The target is a glutaredoxin from the Ranunculaceae, the buttercup family, or possibly one domain of it.

Target sequence: MLELYERRCPPGGKNSVIVYKTSGGNKKAIEDFNEIVFKFHLEQIEFTVRDIYEDLRFRNELAKVLGKKDVKAPVVSVKGRLIGGLDEVEKLSYEELAILFHGIPKKYKEESDD

Starting binder, a 76-residue minibinder: QEEIIKKIKEEFKKLDKEFEKIFENHKDDEYVKKTKENLKEAEEIIIERAKKNPKIAIKILEELRQYFFNSFEALQ

Backbone model:
Amino acid sequence: MLELYERRCPPGGKNSVIVYKTSGGNKKAIEDFNEIVFKFHLEQIEFTVRDIYEDLRFRNELAKVLGKKDVKAPVVSVKGRLIGGLDEVEKLSYEELAILFHGIPKKYKEESDD
Amino acid sequence: QEEIIKKIKEEFKKLDKEFEKIFENHKDDEYVKKTKENLKEAEEIIIERAKKNPKIAIKILEELRQYFFNSFEALQ
């Protein structure tokens, strides 16, 4: 499944979920980010937020990940693969998201029955 | 446990009322409509999780509530 996504690994992205946001973005950019992280919180995964408005190093990093000068947030990176924005995330079922997130730590671990 | 499922449903009713109050002047906004639908879907998912692991379902609900309000502060 990861093979369907372009390998474009940002620093620290190999074993993580990174969501790029822009706090200086228009209403749609903020709304799209909120919808993405709502889904990810429902899935209980750990993820990192990188704000391209507050830190231009993240903007330059995202430009390299996308291969473009004109970067737009939000953008999701999973285990070094470029997933995309809300449109790409919404195409994935919860089952497909679980497969995509395999190996990513859960925020709340099930306690052992033993 | 049926008692935990009842509590989850009550918490989502509270969330829905709080959401409607916050956005009472923006009912026709597409993001507001979509968020209402997302809350309904989240309720169904959390209830199904509670049938298997009620402790984790409650933790997800508490986190979701926190992000729910934080997300809307960014839009105000």

The site is a helical stretch of the target from K27 to L42, together with loop residues Q44 and K107 to E110. The binder faces it with its second and third helices. All structures and outcomes here are computed, with no laboratory measurement behind them. Each step mutates the running best, initially the starting binder, and is compared with it.

Problem. Is K34L+A42P+I45K+E63H favourable for predicted binding? Binder K34 forms salt bridges with target E35 and E90, A42 rests on target F38 and L42, and I45 on target L42 and Y94. E63 hydrogen-bonds to target H41 and pairs with K107.

Solution. No, it is predicted to be very unfavourable, and no reliable pose emerges. Plausible causes include lost salt bridges, a proline disrupting the second helix and a charge against target L42.

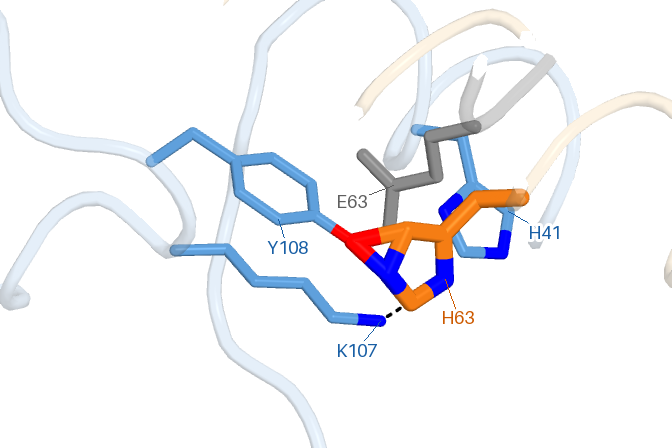
E63H beside target H41, K107 and Y108, with the old side chain gray, the new one orange and target residues blue. Here and below, any dashes link polar atoms that lie close in one sampled model; only those that persist from model to model count as bonds in the text.

Problem. Could I46A+E63K+L75F weaken the modelled interaction? Binder I46 lies against target L42, E63 engages target H41 and K107, and L75 covers target I30 and E31.

Solution. Yes, it is predicted to weaken it. The pose shifts, A46 loses steady contact and F75 only grazes target K27. K63 still meets target H41, but without the hydrogen bond or the K107 salt bridge. Reversing that charge probably contributes.

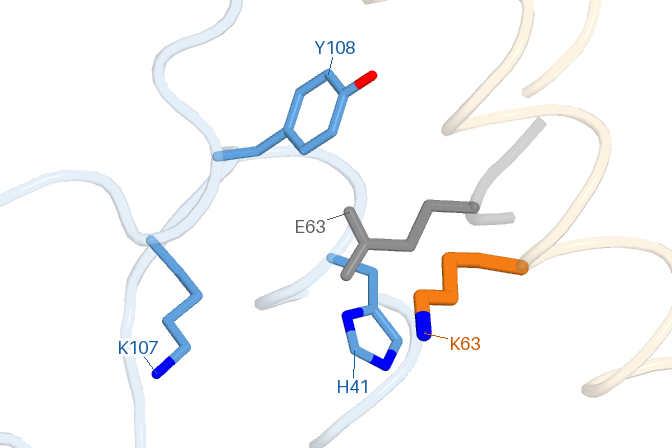
E63K with target H41, K107 and Y108.

Problem. Would L39V+E63D+A74K be predicted to bind less well than the running best? Binder L39 contacts target F38, E63 pairs with target K107, and A74 brushes target I30.

Solution. No, it is expected to bind about as well, and is not kept. D63 preserves the salt bridge and hydrogen-bonds to target Y108, suggesting that a shorter acid can serve. V39 only skims target F38, and K74 sits near the like charge of target K21.

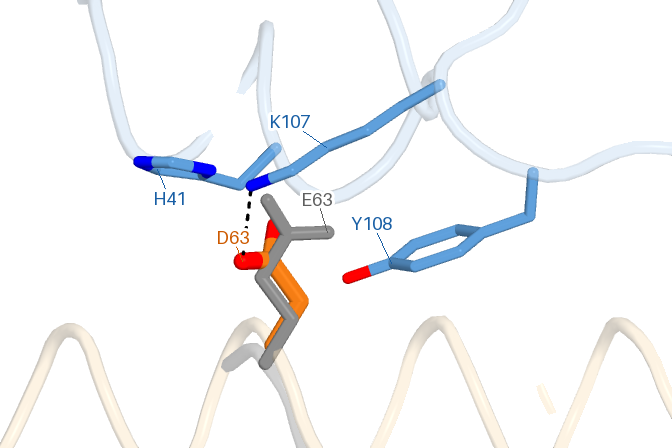
E63D with target H41, K107 and Y108.

Problem. Does D29E+K34Q+L39Y+N53F favour predicted binding? Binder D29 pairs with target K27, and K34 with target E35 and E90. L39 meets target F38, while N53 grazes target E110.

Solution. No, the computed effect is unfavourable. E29, Y39 and F53 have no steady partners, and Q34 only brushes target E31 and E35. The missing salt bridges may account for the decline.

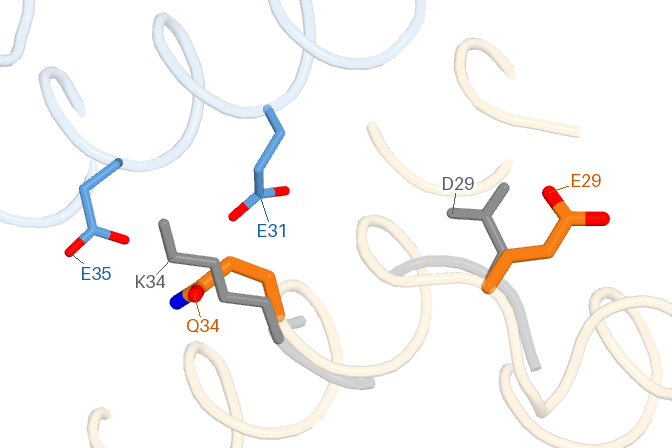
K34Q and D29E near target E31 and E35, with the old binder laid onto the new pose.

Problem. Could L64M+Y67F weaken the computed interaction? Binder L64 sits against target F38, and Y67 against target H41.

Solution. Unlikely; it is predicted to strengthen it, and becomes the running best. M64 reaches target F38, H41 and L42, while F67 spreads over target N34, V37, F38 and H41. Flexible methionine and a ring without its hydroxyl seem to fit this largely nonpolar patch more closely, though their shares cannot be separated. Binder N38 also gains a hydrogen bond to target E35.

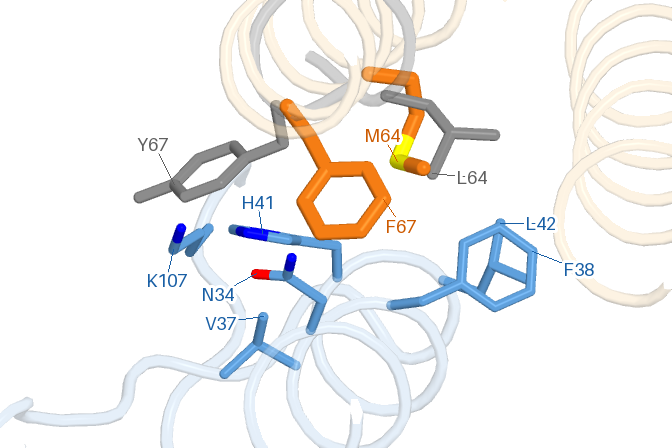
Y67F and L64M among target N34, V37, F38, H41, L42 and K107.

Problem. Would N38S+R49Q+F68L+A74V be expected to bind less well? Binder N38 hydrogen-bonds to target E35 and, like F68, leans on target F38. R49 skims target Q44, and A74 has no steady partner.

Solution. Yes, less well in the prediction. S38 and L68 still touch target F38, while Q49 and V74 make only glancing contacts. Serine may be too short to keep asparagine's bond to target E35, although binder T35 picks up that partner.

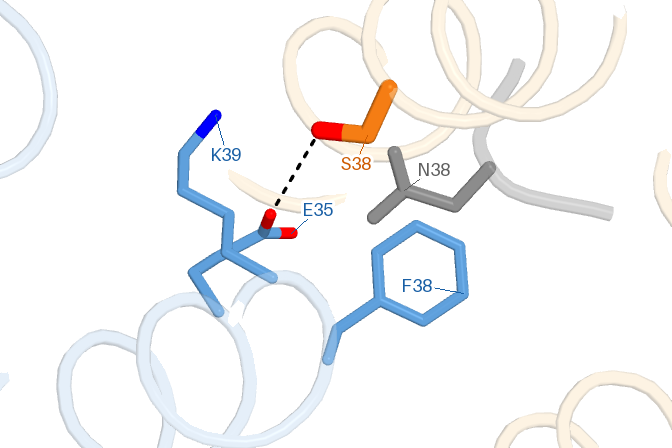
N38S with target E35, F38 and K39.

Problem. Is A42G+I56M+K59A+F67G a favourable change? Binder A42 touches target F38, I56 lies along target Y108 to E110, and K59 meets Y108. F67 covers target N34, V37, F38 and H41.

Solution. No, it is modelled as strongly unfavourable. G67 loses steady contact and G42 keeps little. M56 moves to target Q44 and Y108, and A59 stays on Y108. The glycines probably both hollow out the interface and loosen the helices.

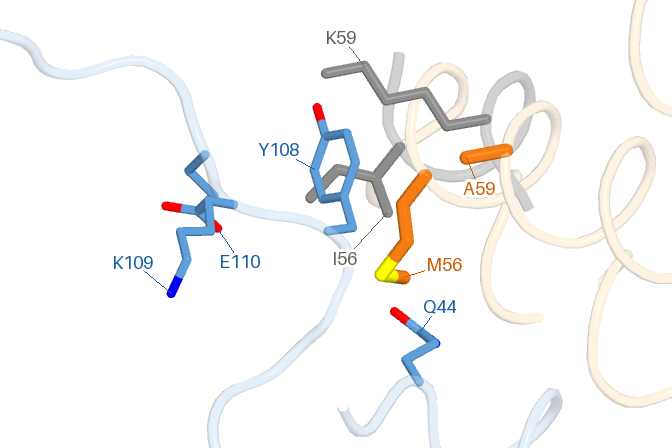
I56M and K59A with target Q44, Y108, K109 and E110.

Problem. Could I56A+F67L weaken the modelled interaction? Binder I56 rests on the target's Y108 loop, and F67 spans the target helix from N34 to H41.

Solution. Yes, weaker binding is predicted. A56 only grazes target Q44 and Y108, and L67 retains just target H41. Both replacements are nonpolar but smaller, so reach seems to matter as well as hydrophobicity.

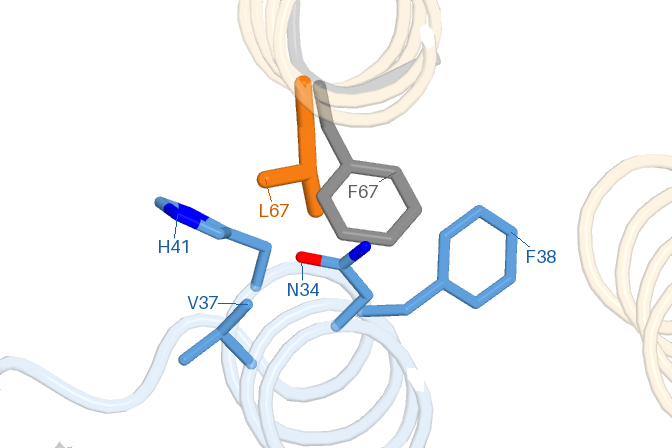
F67L with target N34, V37, F38 and H41.

Problem. Would I60F+S71Q be predicted to bind less well than the running best? Binder I60 contacts target Q44 and Y108, while S71 brushes target N34.

Solution. No, it is expected to bind better, and both mutations carry forward. F60 lies on target L42 and Q44, whereas Q71 still only brushes target N34. A ring extending the nonpolar contact to L42 is a plausible reason, though neither mutation is tested alone.

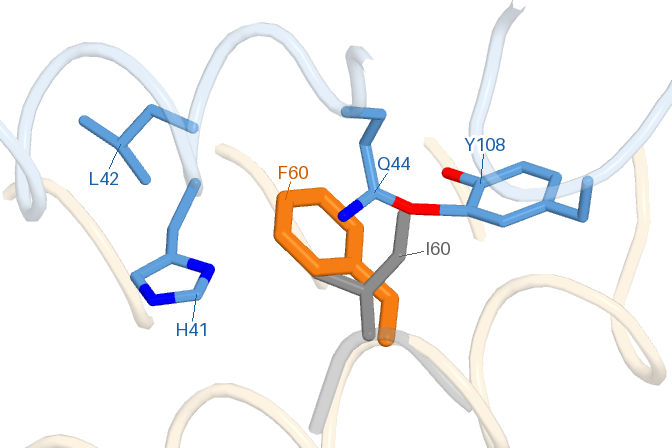
I60F with target H41, L42, Q44 and Y108.

Problem. Does Y31F+A42L+F60W+F67L favour computed binding? Binder Y31 touches target E31 and E35 and hydrogen-bonds to N34. A42 meets target F38, F60 target L42 and Q44, and F67 target V37, F38 and H41.

Solution. No, the prediction is far worse, with no dependable pose. Bulkier residues at binder positions 42 and 60 may crowd the interface, while the others give up a hydroxyl and a ring.

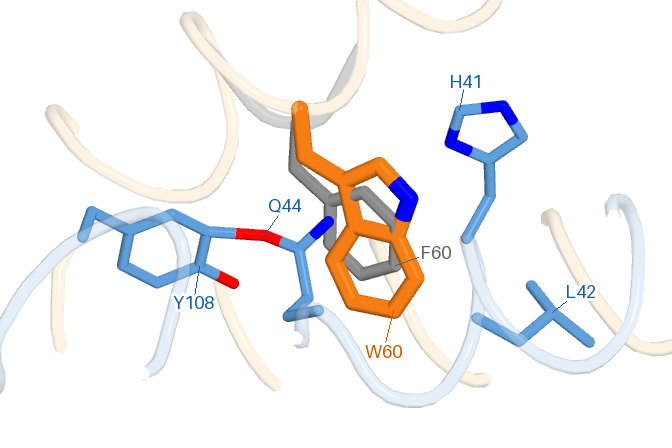
F60W near target H41, L42, Q44 and Y108, with the variant laid onto the earlier design's pose.

Problem. Could N38I+R49Y weaken the modelled interaction? Binder N38 bonds to target E35 and touches F38, while R49 now hydrogen-bonds to target Y108.

Solution. Yes, and the predicted loss is large. I38 keeps target F38 but cannot hydrogen-bond through its side chain, and Y49 bonds to target Q44 instead of Y108. Losing the original polar contacts may matter, but with others forming, the contacts hardly explain so steep a fall.

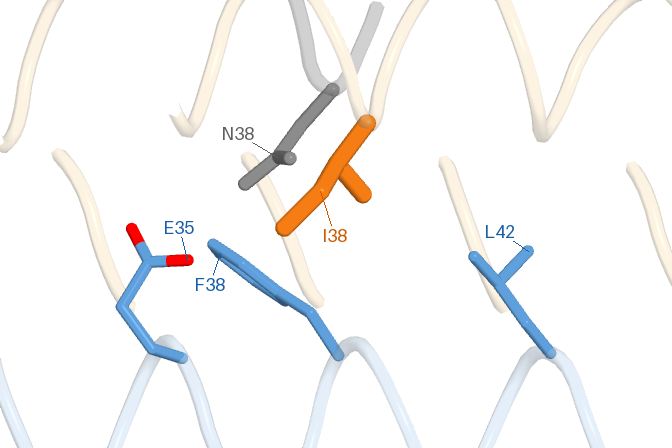
N38I with target E35, F38 and L42.

Problem. Would N38P+R49Y+E63K+F67L be expected to bind less well? Binder N38 bonds to target E35, R49 to target Y108, and E63 to target H41, Q44 and K107. F67 covers target V37, F38 and H41.

Solution. Yes, far less well by prediction, and the binder cannot be placed reliably. Proline within a helix and a lysine facing target K107 are likely liabilities, and the other mutations have already appeared in poorer variants.

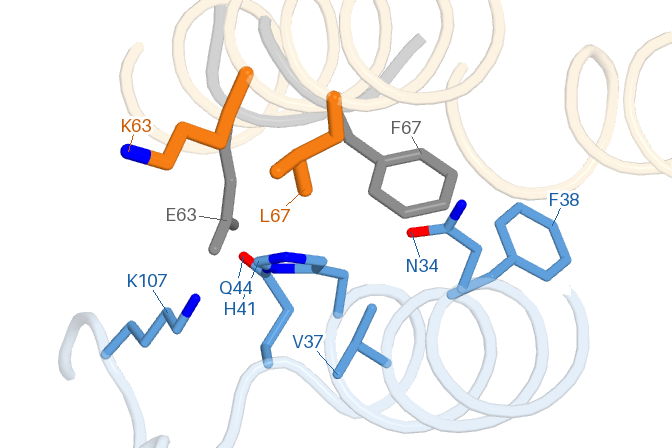
F67L and E63K near target N34, V37, F38, H41, Q44 and K107, with the variant laid onto the earlier design's pose.

Problem. Is R49A+I56F+F68K favourable for predicted binding? Binder R49 bonds to target Y108, I56 contacts target Y108 and E110, and F68 touches target F38.

Solution. No, it is computed to be very unfavourable, leaving no trustworthy pose. A charge beside target F38 could be costly, as could the lost arginine bond or extra bulk against the loop.

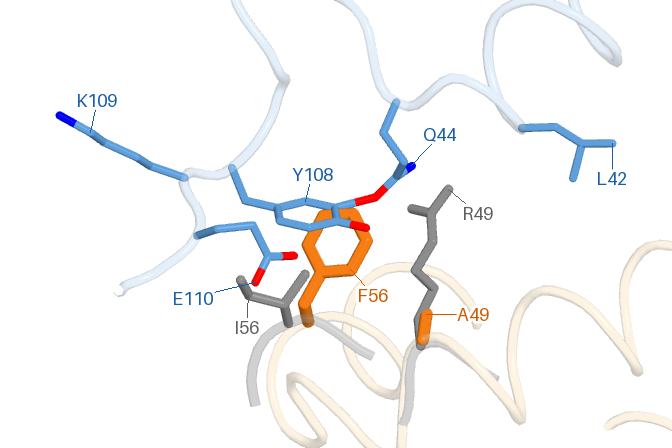
I56F and R49A near target L42, Q44, Y108, K109 and E110, with the variant laid onto the earlier design's pose.

Problem. Could E41I+N53S+A74T weaken the computed interaction? Binder E41 lies against target L42, N53 grazes target E110 and E111, and A74 has no steady partner.

Solution. Unlikely; a stronger interaction is predicted, making this the running best. S53 hydrogen-bonds to target E110, I41 skims target L42, and T74 brushes target I30 and N34. The new bond may help, as may removing a charge beside a nonpolar patch.

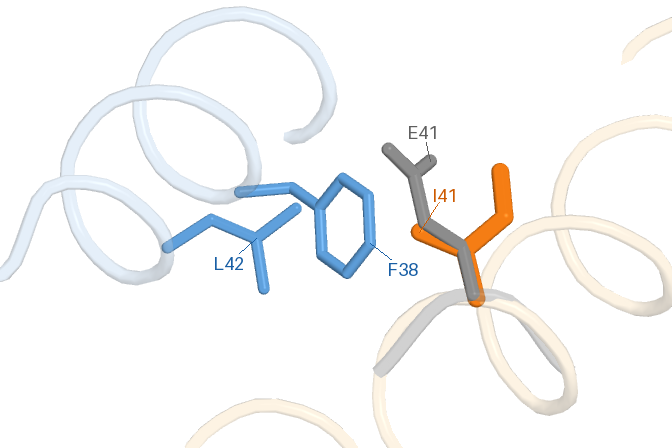
E41I with target F38 and L42.

Problem. Would N38L+K55Y+K59W+M64N be predicted to bind less well? Binder N38 bonds to target E35, K55 grazes target E111, K59 rests on target Y108, and M64 on target F38 and H41.

Solution. Yes, it is expected to bind far less well, and no convincing pose is found. The swaps at binder positions 38 and 64 plausibly mismatch the surface, putting a nonpolar group by an acid and a polar one by target F38.

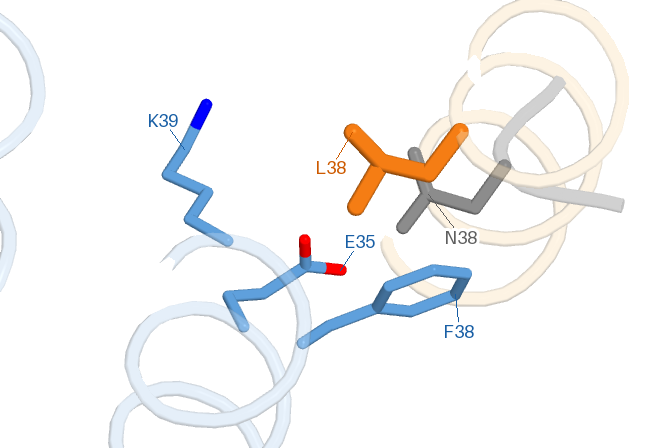
N38L with target E35, F38 and K39.

Problem. Does Q1S+K21R+F69K+Q71V favour modelled binding? Binder Q1, K21 and F69 have no steady target contact, while Q71 brushes target N34 and E35.

Solution. Yes, the prediction is favourable, and all are kept. V71 settles against target N34, and binder I41 now meets target F38. S1, R21 and K69 still lack steady contact. Compact valine may fit more snugly, but indirect effects of the others cannot be excluded.

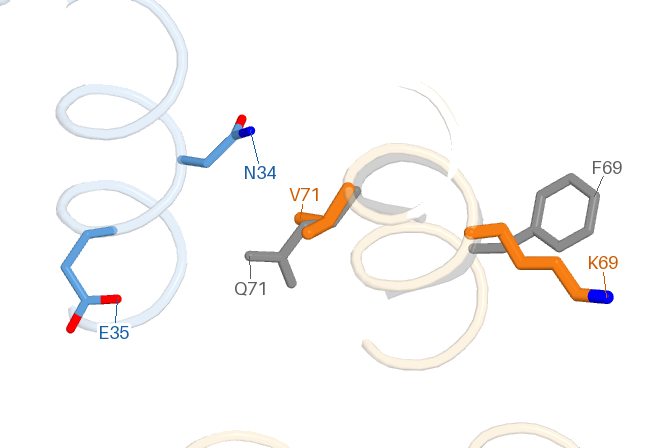
Q71V and F69K, with target N34 and E35.

This last variant is the overall best, with a confidently modelled interface and a prediction far better than the starting binder's. It carries L64M+Y67F, I60F+S71Q, E41I+N53S+A74T and Q1S+K21R+F69K+Q71V, with valine superseding glutamine at position 71.

Final sequence: SEEIIKKIKEEFKKLDKEFERIFENHKDDEYVKKTKENLKIAEEIIIERAKKSPKIAIKFLEEMRQFFKNVFETLQ

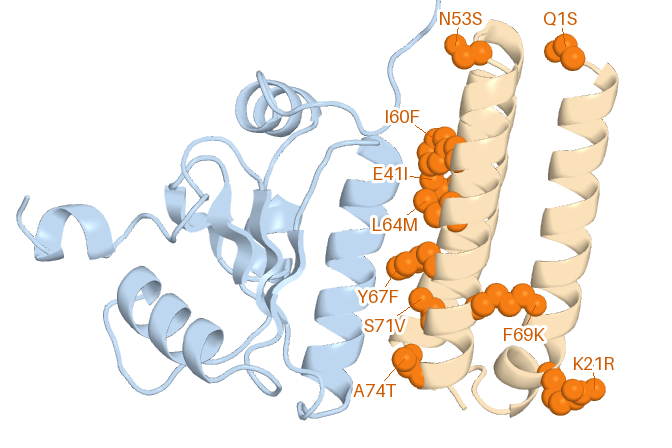
The whole final complex, target pale blue and binder pale orange, with side chains that differ from the start as orange spheres.

The predictions favour a nonpolar cover over target V37, F38, H41 and L42. Binder F60, M64 and F67 supply it, supported by I41, I45, F68 and a small A42. I56 and K59 lie against target Y108, and compact V71 and T74 meet target N34 and I30.

Around that core, they favour matched polar partners: an acid at binder position 63 for target K107, N38 and K34 for target E35, and D29 for target K27. They disfavour variants with proline or glycine in the contacting helices, a smaller residue at 67, lysine at 63, polar replacements at 64 or 68, or substitutions at 38, 49 or 56. Because mutations always come in groups, each single-position preference remains an inference.